Mutations in an antibody Fv directed at a LuxR-type domain

The binder covers a surface of helices and loops on the HTH luxR-type domain-containing protein from Micromonospora. Stretches from both ends of the target sequence meet there, presenting acidic side chains, arginines and exposed backbone. All structures and changes in binding described here are computed by a model, not measured.

Target sequence: MTAPAAQAPAVEISPTDLRALRFLAAGYTVRQTGTRLGLTGSAIAMRLLRMREHIGATTNAHAIAIAVRTGQLDLTETTR

Starting Fv: VH: QVQLVQSGAELKKPGSSVKVSCKASGYSITFKIINWVKQAPGQGLEWIGRILALNSSTHYNQDFKDKATLTVDKSTNTAYMELSSLRSEDTAVYYCARRSDHALRDWGQGTLVTVSS VL: DIQMTQSPSTLSASVGDRVTITCKASENVGDKLSWYQQKPGKAPKLLIYGASILHTGVPSRFSGSGSGTDFTLTISSLQPDDFATYYCGQFSLYSGTFGQGTKVEVK

This is the structural model for those sequences.
Amino acid sequence: MTAPAAQAPAVEISPTDLRALRFLAAGYTVRQTGTRLGLTGSAIAMRLLRMREHIGATTNAHAIAIAVRTGQLDLTETTR
Amino acid sequence: QVQLVQSGAELKKPGSSVKVSCKASGYSITFKIINWVKQAPGQGLEWIGRILALNSSTHYNQDFKDKATLTVDKSTNTAYMELSSLRSEDTAVYYCARRSDHALRDWGQGTLVTVSS
Amino acid sequence: DIQMTQSPSTLSASVGDRVTITCKASENVGDKLSWYQQKPGKAPKLLIYGASILHTGVPSRFSGSGSGTDFTLTISSLQPDDFATYYCGQFSLYSGTFGQGTKVEVK
Repeated sequence: MTAPAAQAPAVEISPTDLRALRFLAAGYTVRQTGTRLGLTGSAIAMRLLRMREHIGATTNAHAIAIAVRTGQLDLTETTR
Repeated sequence: QVQLVQSGAELKKPGSSVKVSCKASGYSITFKIINWVKQAPGQGLEWIGRILALNSSTHYNQDFKDKATLTVDKSTNTAYMELSSLRSEDTAVYYCARRSDHALRDWGQGTLVTVSS
Repeated sequence: DIQMTQSPSTLSASVGDRVTITCKASENVGDKLSWYQQKPGKAPKLLIYGASILHTGVPSRFSGSGSGTDFTLTISSLQPDDFATYYCGQFSLYSGTFGQGTKVEVK
């Protein structure tokens, strides 16, 4: 399978947002993810919404796929 | 076990080239960014560049743009760095490393390239 | 290109000392800053990523702080295993730079 035609540069995801996506990919809820990051449920939800808007993702699952496909997130590691 | 294993030490003459391999085991490199790093004897770490295996997208430190070429073979799960027109200044240990979360998490054991007449 | 400047270049310390190493970026790198430890003849090991997140298996005496351009690695109570060279690094999708290193040696 050949790569697609030249693509726009990937949009960078912050280490904090990558950590959030790692927890979601491990099956934590948004609320549980917020707890792990020291954020309220509403704060983490707002953060994830802004991250999705920034990278052009429609869902958190889509954001995880983008992070993995661009090499920013490696799911072979344990969550912390 | 997840690890990166590099090819063995190389002794090269000036003007020749060398290709260092970096084989991943325990995972597929398809969605990984592999970075390459130089360390000359007694010196610090220098970033050479990186490659995203999925589409072979590369970015290089400008100091290495005419020296290093990064490639990947997904079918053998191996990343490569080729150094051209070798000079004595290219004598160094070269590392590959897997990037995640904007950090170099897993490092290969290093490959010593010695350039001498 | 982004330049990373570490201070000090060499640091003499005794077991039990609090050690502080600084790293200054020439441009804002947000929290995309990581710290590495290297001993002679060995590959570097990741200590801290995201400026302050401790990598799995790294002792809790190591901590990182800072954001933007100014970053600090702290070893709260130096142990014999901690005599090594330390590097900061920043790695975006499109660039990467290491600091020049800080050697922590026996006083």

Numbering is sequential along each chain and follows no antibody scheme. Binder residues are labelled heavy or light, and unlabelled residues belong to the target.

All told, the heavy L52D variant is predicted to bind about as well as the starting design. The CDR-H2 leucine rests against T70, whereas aspartate finds no lasting partner, and heavy F31 also loses touch with V68. These contacts appear dispensable here, but the mutation is not kept.

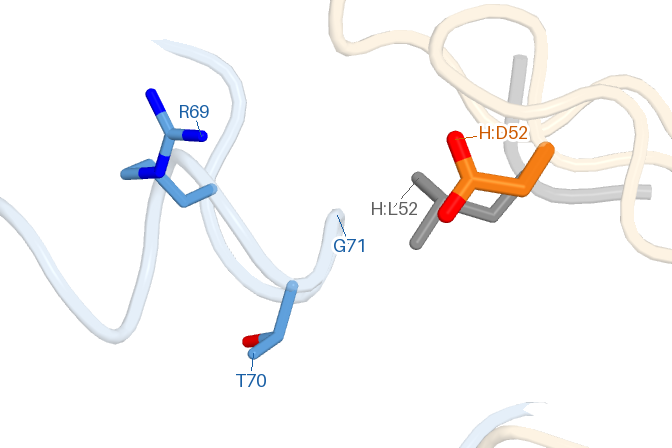
Heavy L52D near R69, T70 and G71, with the old side chain gray, the new one orange and target residues blue. These views use one predicted model apiece and draw its polar contacts as dashes; the text counts only contacts that most of the models share.

Per the model, combining heavy I33S, heavy S100N and light T56E probably impairs recognition severely. Beforehand, heavy I33 lies against G71, heavy S100 hydrogen-bonds to the D74 backbone, and light T56 grazes T78 and R80. The variant cannot be placed reliably on the target, so the cause is unresolved.

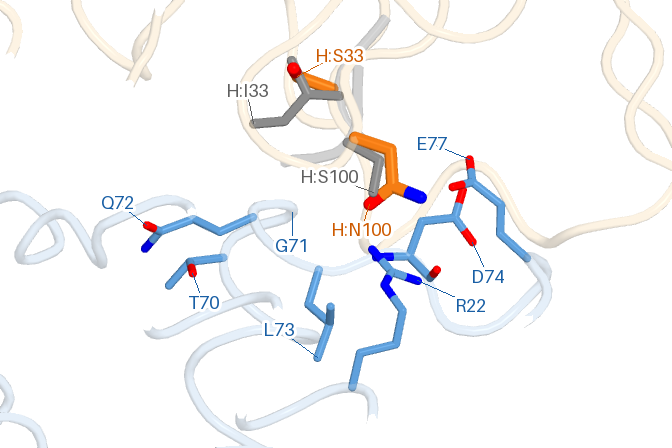
Heavy S100N and I33S, overlaid on the earlier pose, near R22, G71 and D74.

According to the structural model, heavy R98K, S100R and D101L with light L54R greatly decrease binding. No dependable complex emerges. In the starting CDR-H3, heavy R98 forms salt bridges with D74 and E77, and heavy D101 with R22. Leucine cannot supply that last pairing, which may contribute.

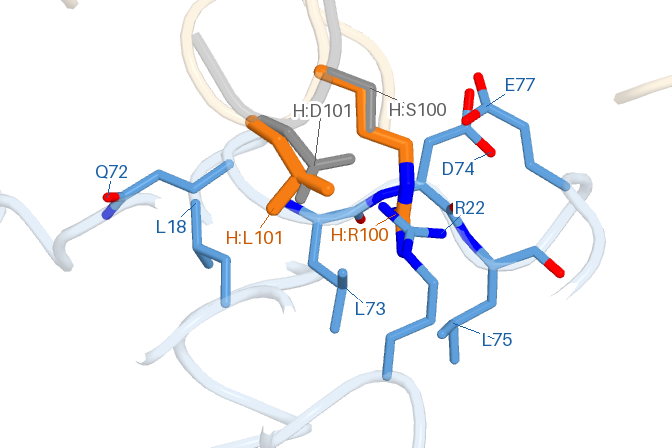
Heavy D101L and S100R, overlaid on the earlier pose, near R22, Q72 and D74.

With heavy R98K and light D31I and L93H, the modelled binder may well bind far less avidly. Its position becomes uncertain. Isoleucine lacks the polar group for light D31's hydrogen bond to T16, and lysine offers fewer hydrogen-bond donors than arginine, but neither effect is isolated.

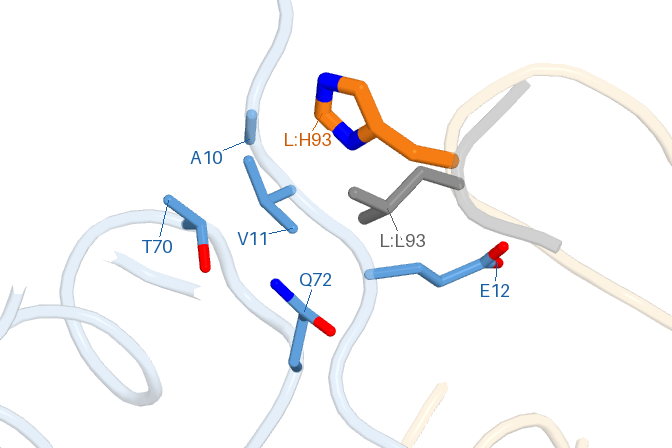
Light L93H, overlaid on the earlier pose, near A10, E12 and Q72.

With light D31E in place, the binder is predicted to outperform the starting design. The longer CDR-L1 acid retains the hydrogen bond to T16 but gives up packing with P15. Elsewhere, heavy Y27 meets T76 and heavy S100 settles against D74, while heavy R105 loses packing with E77, so the benefit may be indirect. This becomes the best design so far.

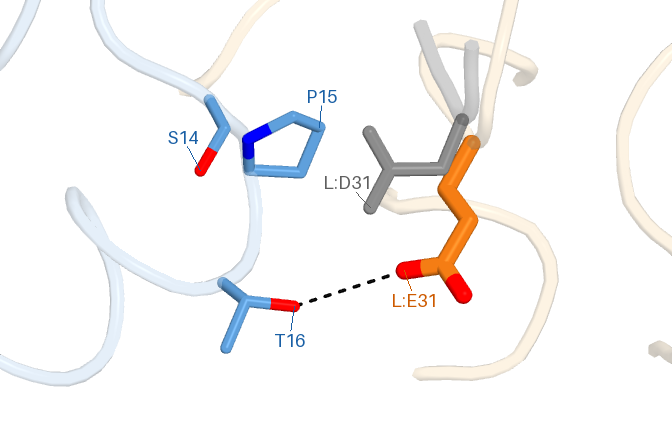
Light D31E beside S14, P15 and T16.

All told, the variant with heavy F31L and L52I and light Y94H is expected to bind more weakly than the best design so far. Heavy L31 keeps R69 but not V68, heavy I52 still meets T70, and light H94 lacks tyrosine's hydrogen bond to the A10 backbone. The binder shifts, and new bonds from heavy R99 and H102 to E12 apparently fail to offset losses that include packing around D74.

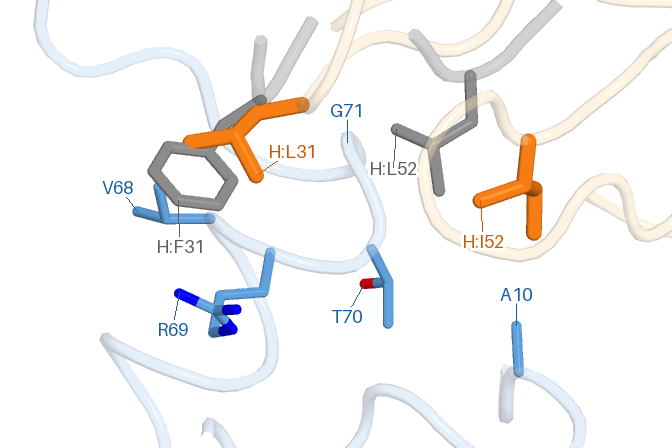
Heavy F31L and L52I near V68, R69 and T70.

Per the model, heavy F31N alone probably impairs recognition. The CDR-H1 phenylalanine spans V68 and R69, while the smaller asparagine reaches only V68, suggesting that contact with R69 is useful.

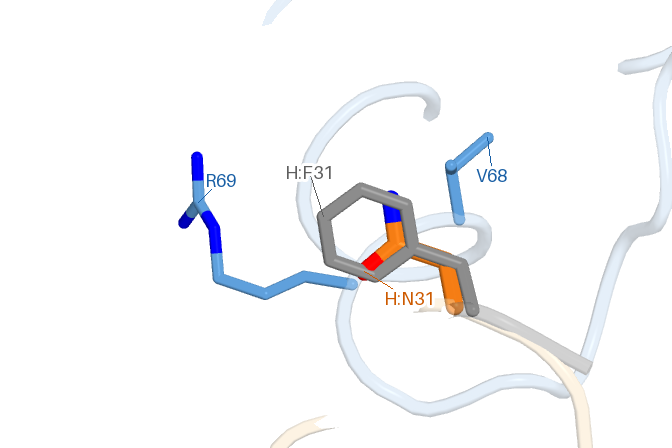
Heavy F31N beside V68 and R69.

According to the structural model, light L54G leaves binding essentially unaffected. Neither residue holds a persistent target contact at this CDR-L2 position in the current design, and leucine stays.

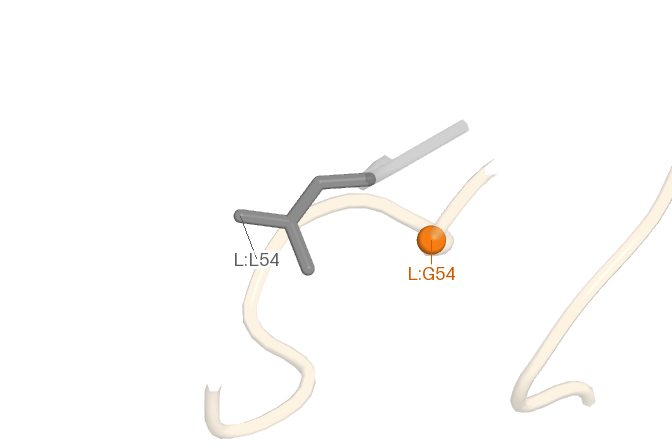
Light L54G, with no target residue near enough to draw.

With heavy I33R and L52Q and light L93Y and Y94E, the modelled binder may well bind less avidly. Heavy R33 adds a hydrogen bond to the T70 backbone, and heavy Q52 preserves packing with T70. In CDR-L3, however, light Y93 loses Q72 and light E94 loses the bond to A10. These losses, along with heavy S100's bond to R22, plausibly outweigh the gain.

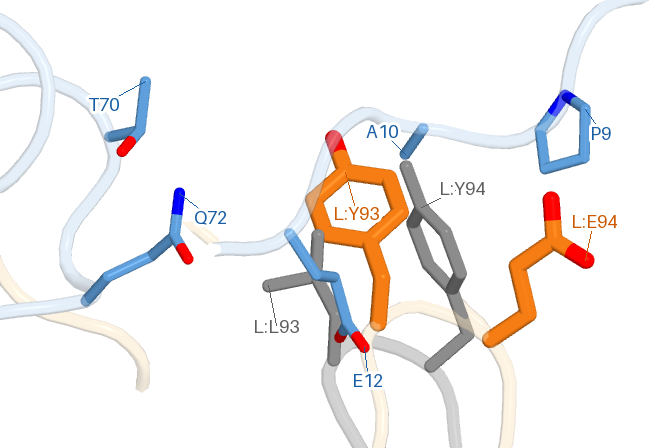
Light L93Y and Y94E near A10, E12 and Q72.

With heavy F31N, R99Q and S100A in place, the binder is predicted to outperform the best design so far. This time heavy N31 lies against R69 and makes a backbone-to-backbone hydrogen bond with G71. Heavy position 99 stays peripheral, heavy A100 gives up serine's bonds to R22 and D74, and heavy K32 loses its D74 salt bridge. Since heavy F31N alone is unfavorable, the smaller CDR-H3 residues may let CDR-H1 sit differently. All three mutations are carried forward.

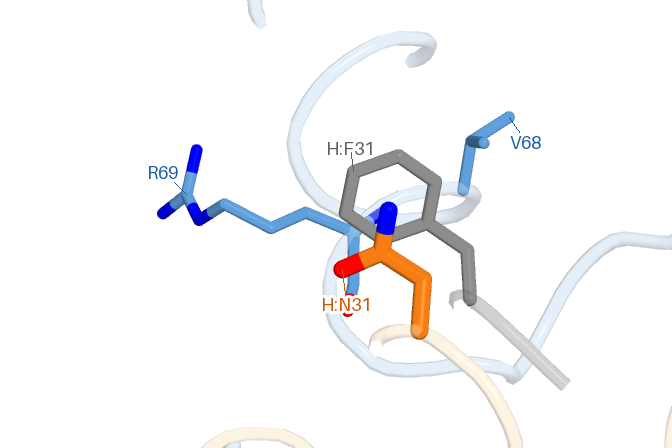
Heavy F31N with V68 and R69.

All told, the variant with heavy K32H and I33L and light L93W and Y94H is computed to bind more weakly. The heavy-chain contacts change little, and light W93 trades A10 for T70. Light H94 again lacks the bond to the A10 backbone, so releasing that loop is a possible cause.

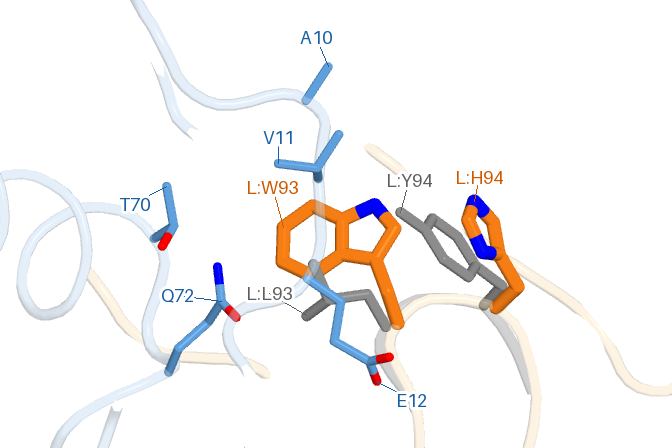
Light L93W and Y94H near A10, E12, T70 and Q72.

Per the model, light L54G, now made in the updated design, probably leaves recognition intact. Again neither residue steadily engages the target, and the mutation is not retained.

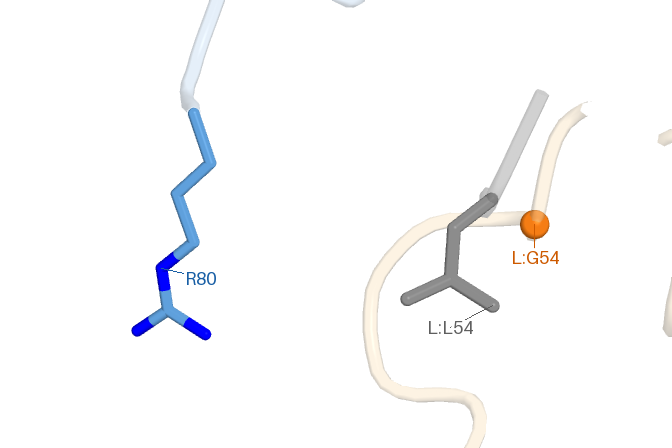
Light L54G near R80.

According to the structural model, heavy N31F, S57D and A100S with light E31D decrease binding. Heavy F31 regains V68 but forfeits the G71 backbone bond, light D31 lacks the bond to T16, and heavy D57 makes no stable contact. Heavy S100 and K32 recover their bonds to D74, apparently without compensating.

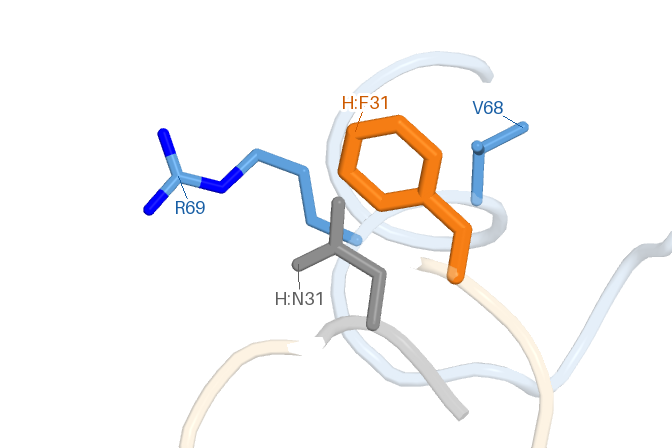
Heavy N31F beside V68 and R69.

With heavy L52T and Q99T and light E31F and L93W, the modelled binder may well bind far less avidly. Phenylalanine cannot reproduce light E31's hydrogen bond to T16, but without a trustworthy arrangement of the complex, the contacts cannot explain the drop.

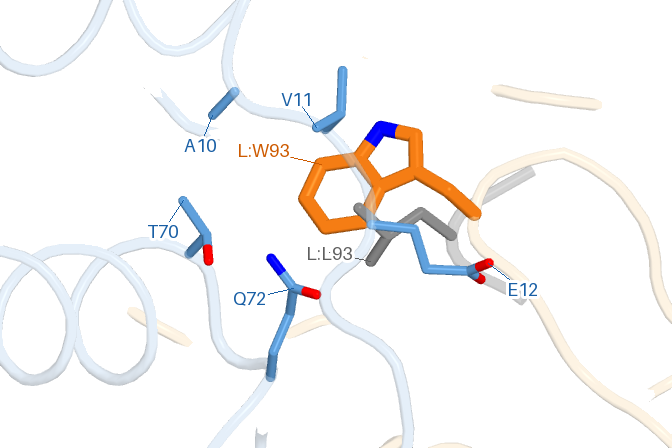
Light L93W, overlaid on the earlier pose, near A10, E12 and Q72.

With heavy I33A and D101T and light H55K and L93I in place, the binder is predicted to fall far below the best design so far. Heavy T101 keeps the backbone bond to Q72 and meets L18 but loses the R22 salt bridge, and heavy A33 only brushes G71. These seem the likeliest causes, since light I93 preserves leucine's contacts and light K55 loses only a glancing touch on E77.

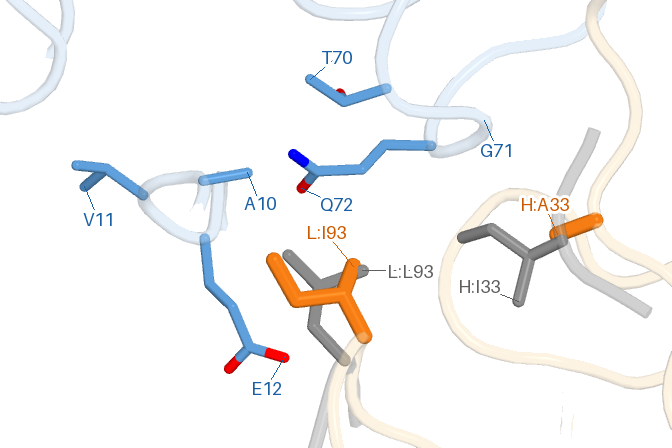
Light L93I and heavy I33A near A10, E12, G71 and Q72.

All told, the variant with heavy S56G and light K32R, I53L and H55K is predicted to bind more strongly. The mutated residues do not readily explain this. Heavy G56 has no stable contact, light R32 loses lysine's E12 salt bridge, light L53 still rests on R19, and light K55 only skims E77 and R80. The gain may arise elsewhere, as heavy I33 reaches Q72, and heavy H102 meets S14 and exchanges packing with E12 for a hydrogen bond. All four mutations are kept.

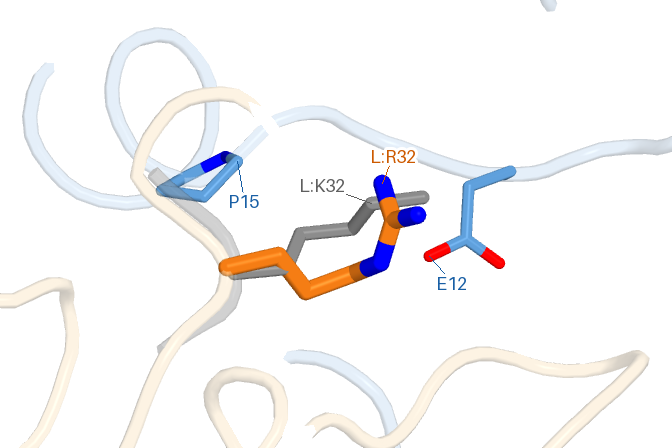
Light K32R beside E12 and P15.

Per the model, heavy L54W with light T56Y and S92H probably impairs recognition severely. Light T56 by now hydrogen-bonds to E77 and T78, and the bulkier tyrosine loses those bonds. Heavy W54 contacts T70 instead of R69, while light H92 presses against E12 and its neighbor light L93 loses its backbone bond there. Added bulk may be disrupting close polar contacts.

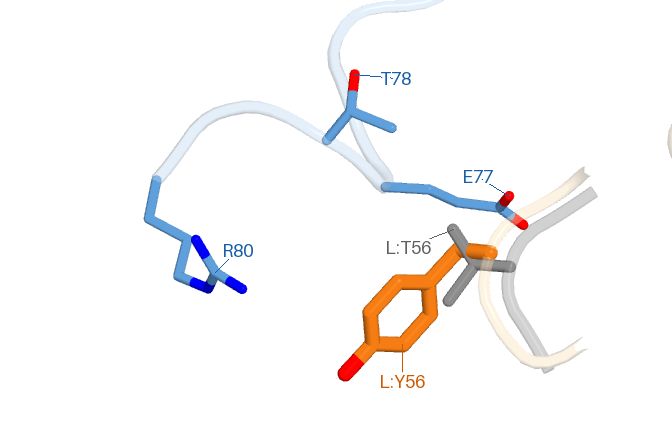
Light T56Y near E77, T78 and R80.

According to the structural model, heavy A103S leaves binding about the same. Neither side chain steadily touches the target, and although heavy D101 gains a bond to the D74 backbone, the mutation is not adopted.

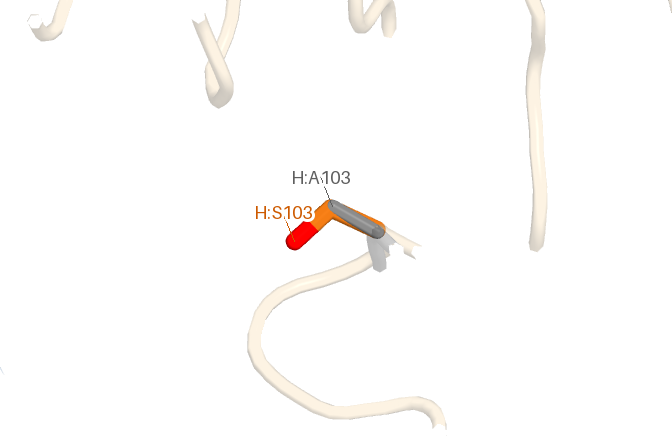
Heavy A103S, with no target residue near enough to draw.

The best design overall carries heavy F31N, S56G, R99Q and S100A and light D31E, K32R, I53L and H55K. Its interface is modelled with confidence, and its predicted binding is far better than that of the starting design.

Final Fv: VH: QVQLVQSGAELKKPGSSVKVSCKASGYSITNKIINWVKQAPGQGLEWIGRILALNGSTHYNQDFKDKATLTVDKSTNTAYMELSSLRSEDTAVYYCARQADHALRDWGQGTLVTVSS VL: DIQMTQSPSTLSASVGDRVTITCKASENVGERLSWYQQKPGKAPKLLIYGASLLKTGVPSRFSGSGSGTDFTLTISSLQPDDFATYYCGQFSLYSGTFGQGTKVEVK

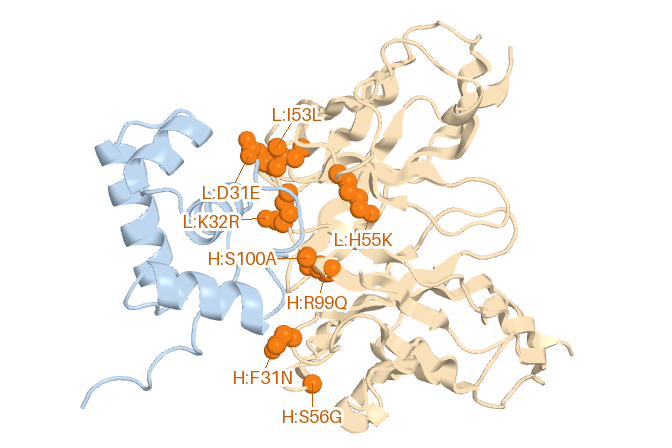
The final complex, with the target pale blue, the binder pale orange and side chains that differ from the start as orange spheres.

The predictions favor a CDR-H3 that complements the target's charges, with an acid at heavy 101 for R22 and arginines at heavy 98 and 105 for the D74 and E77 patch, while heavy H102 hydrogen-bonds to E12 and I13. Along R69 to Q72 they favor isoleucine at heavy 33, and asparagine at heavy 31 when accompanied by heavy Q99 and A100. In the light chain they favor glutamate at 31 near P15 and T16, an aliphatic residue at 53 against R19, threonine at 56 for E77 and T78, leucine at 93 against E12 and Q72, and tyrosine at 94 near A10. They disfavor removing the heavy 101 acid, replacing heavy R98 or I33, making light 31 hydrophobic, or putting rings at light 56, 92 or 93, although each of these cautions rests on variants with several simultaneous mutations.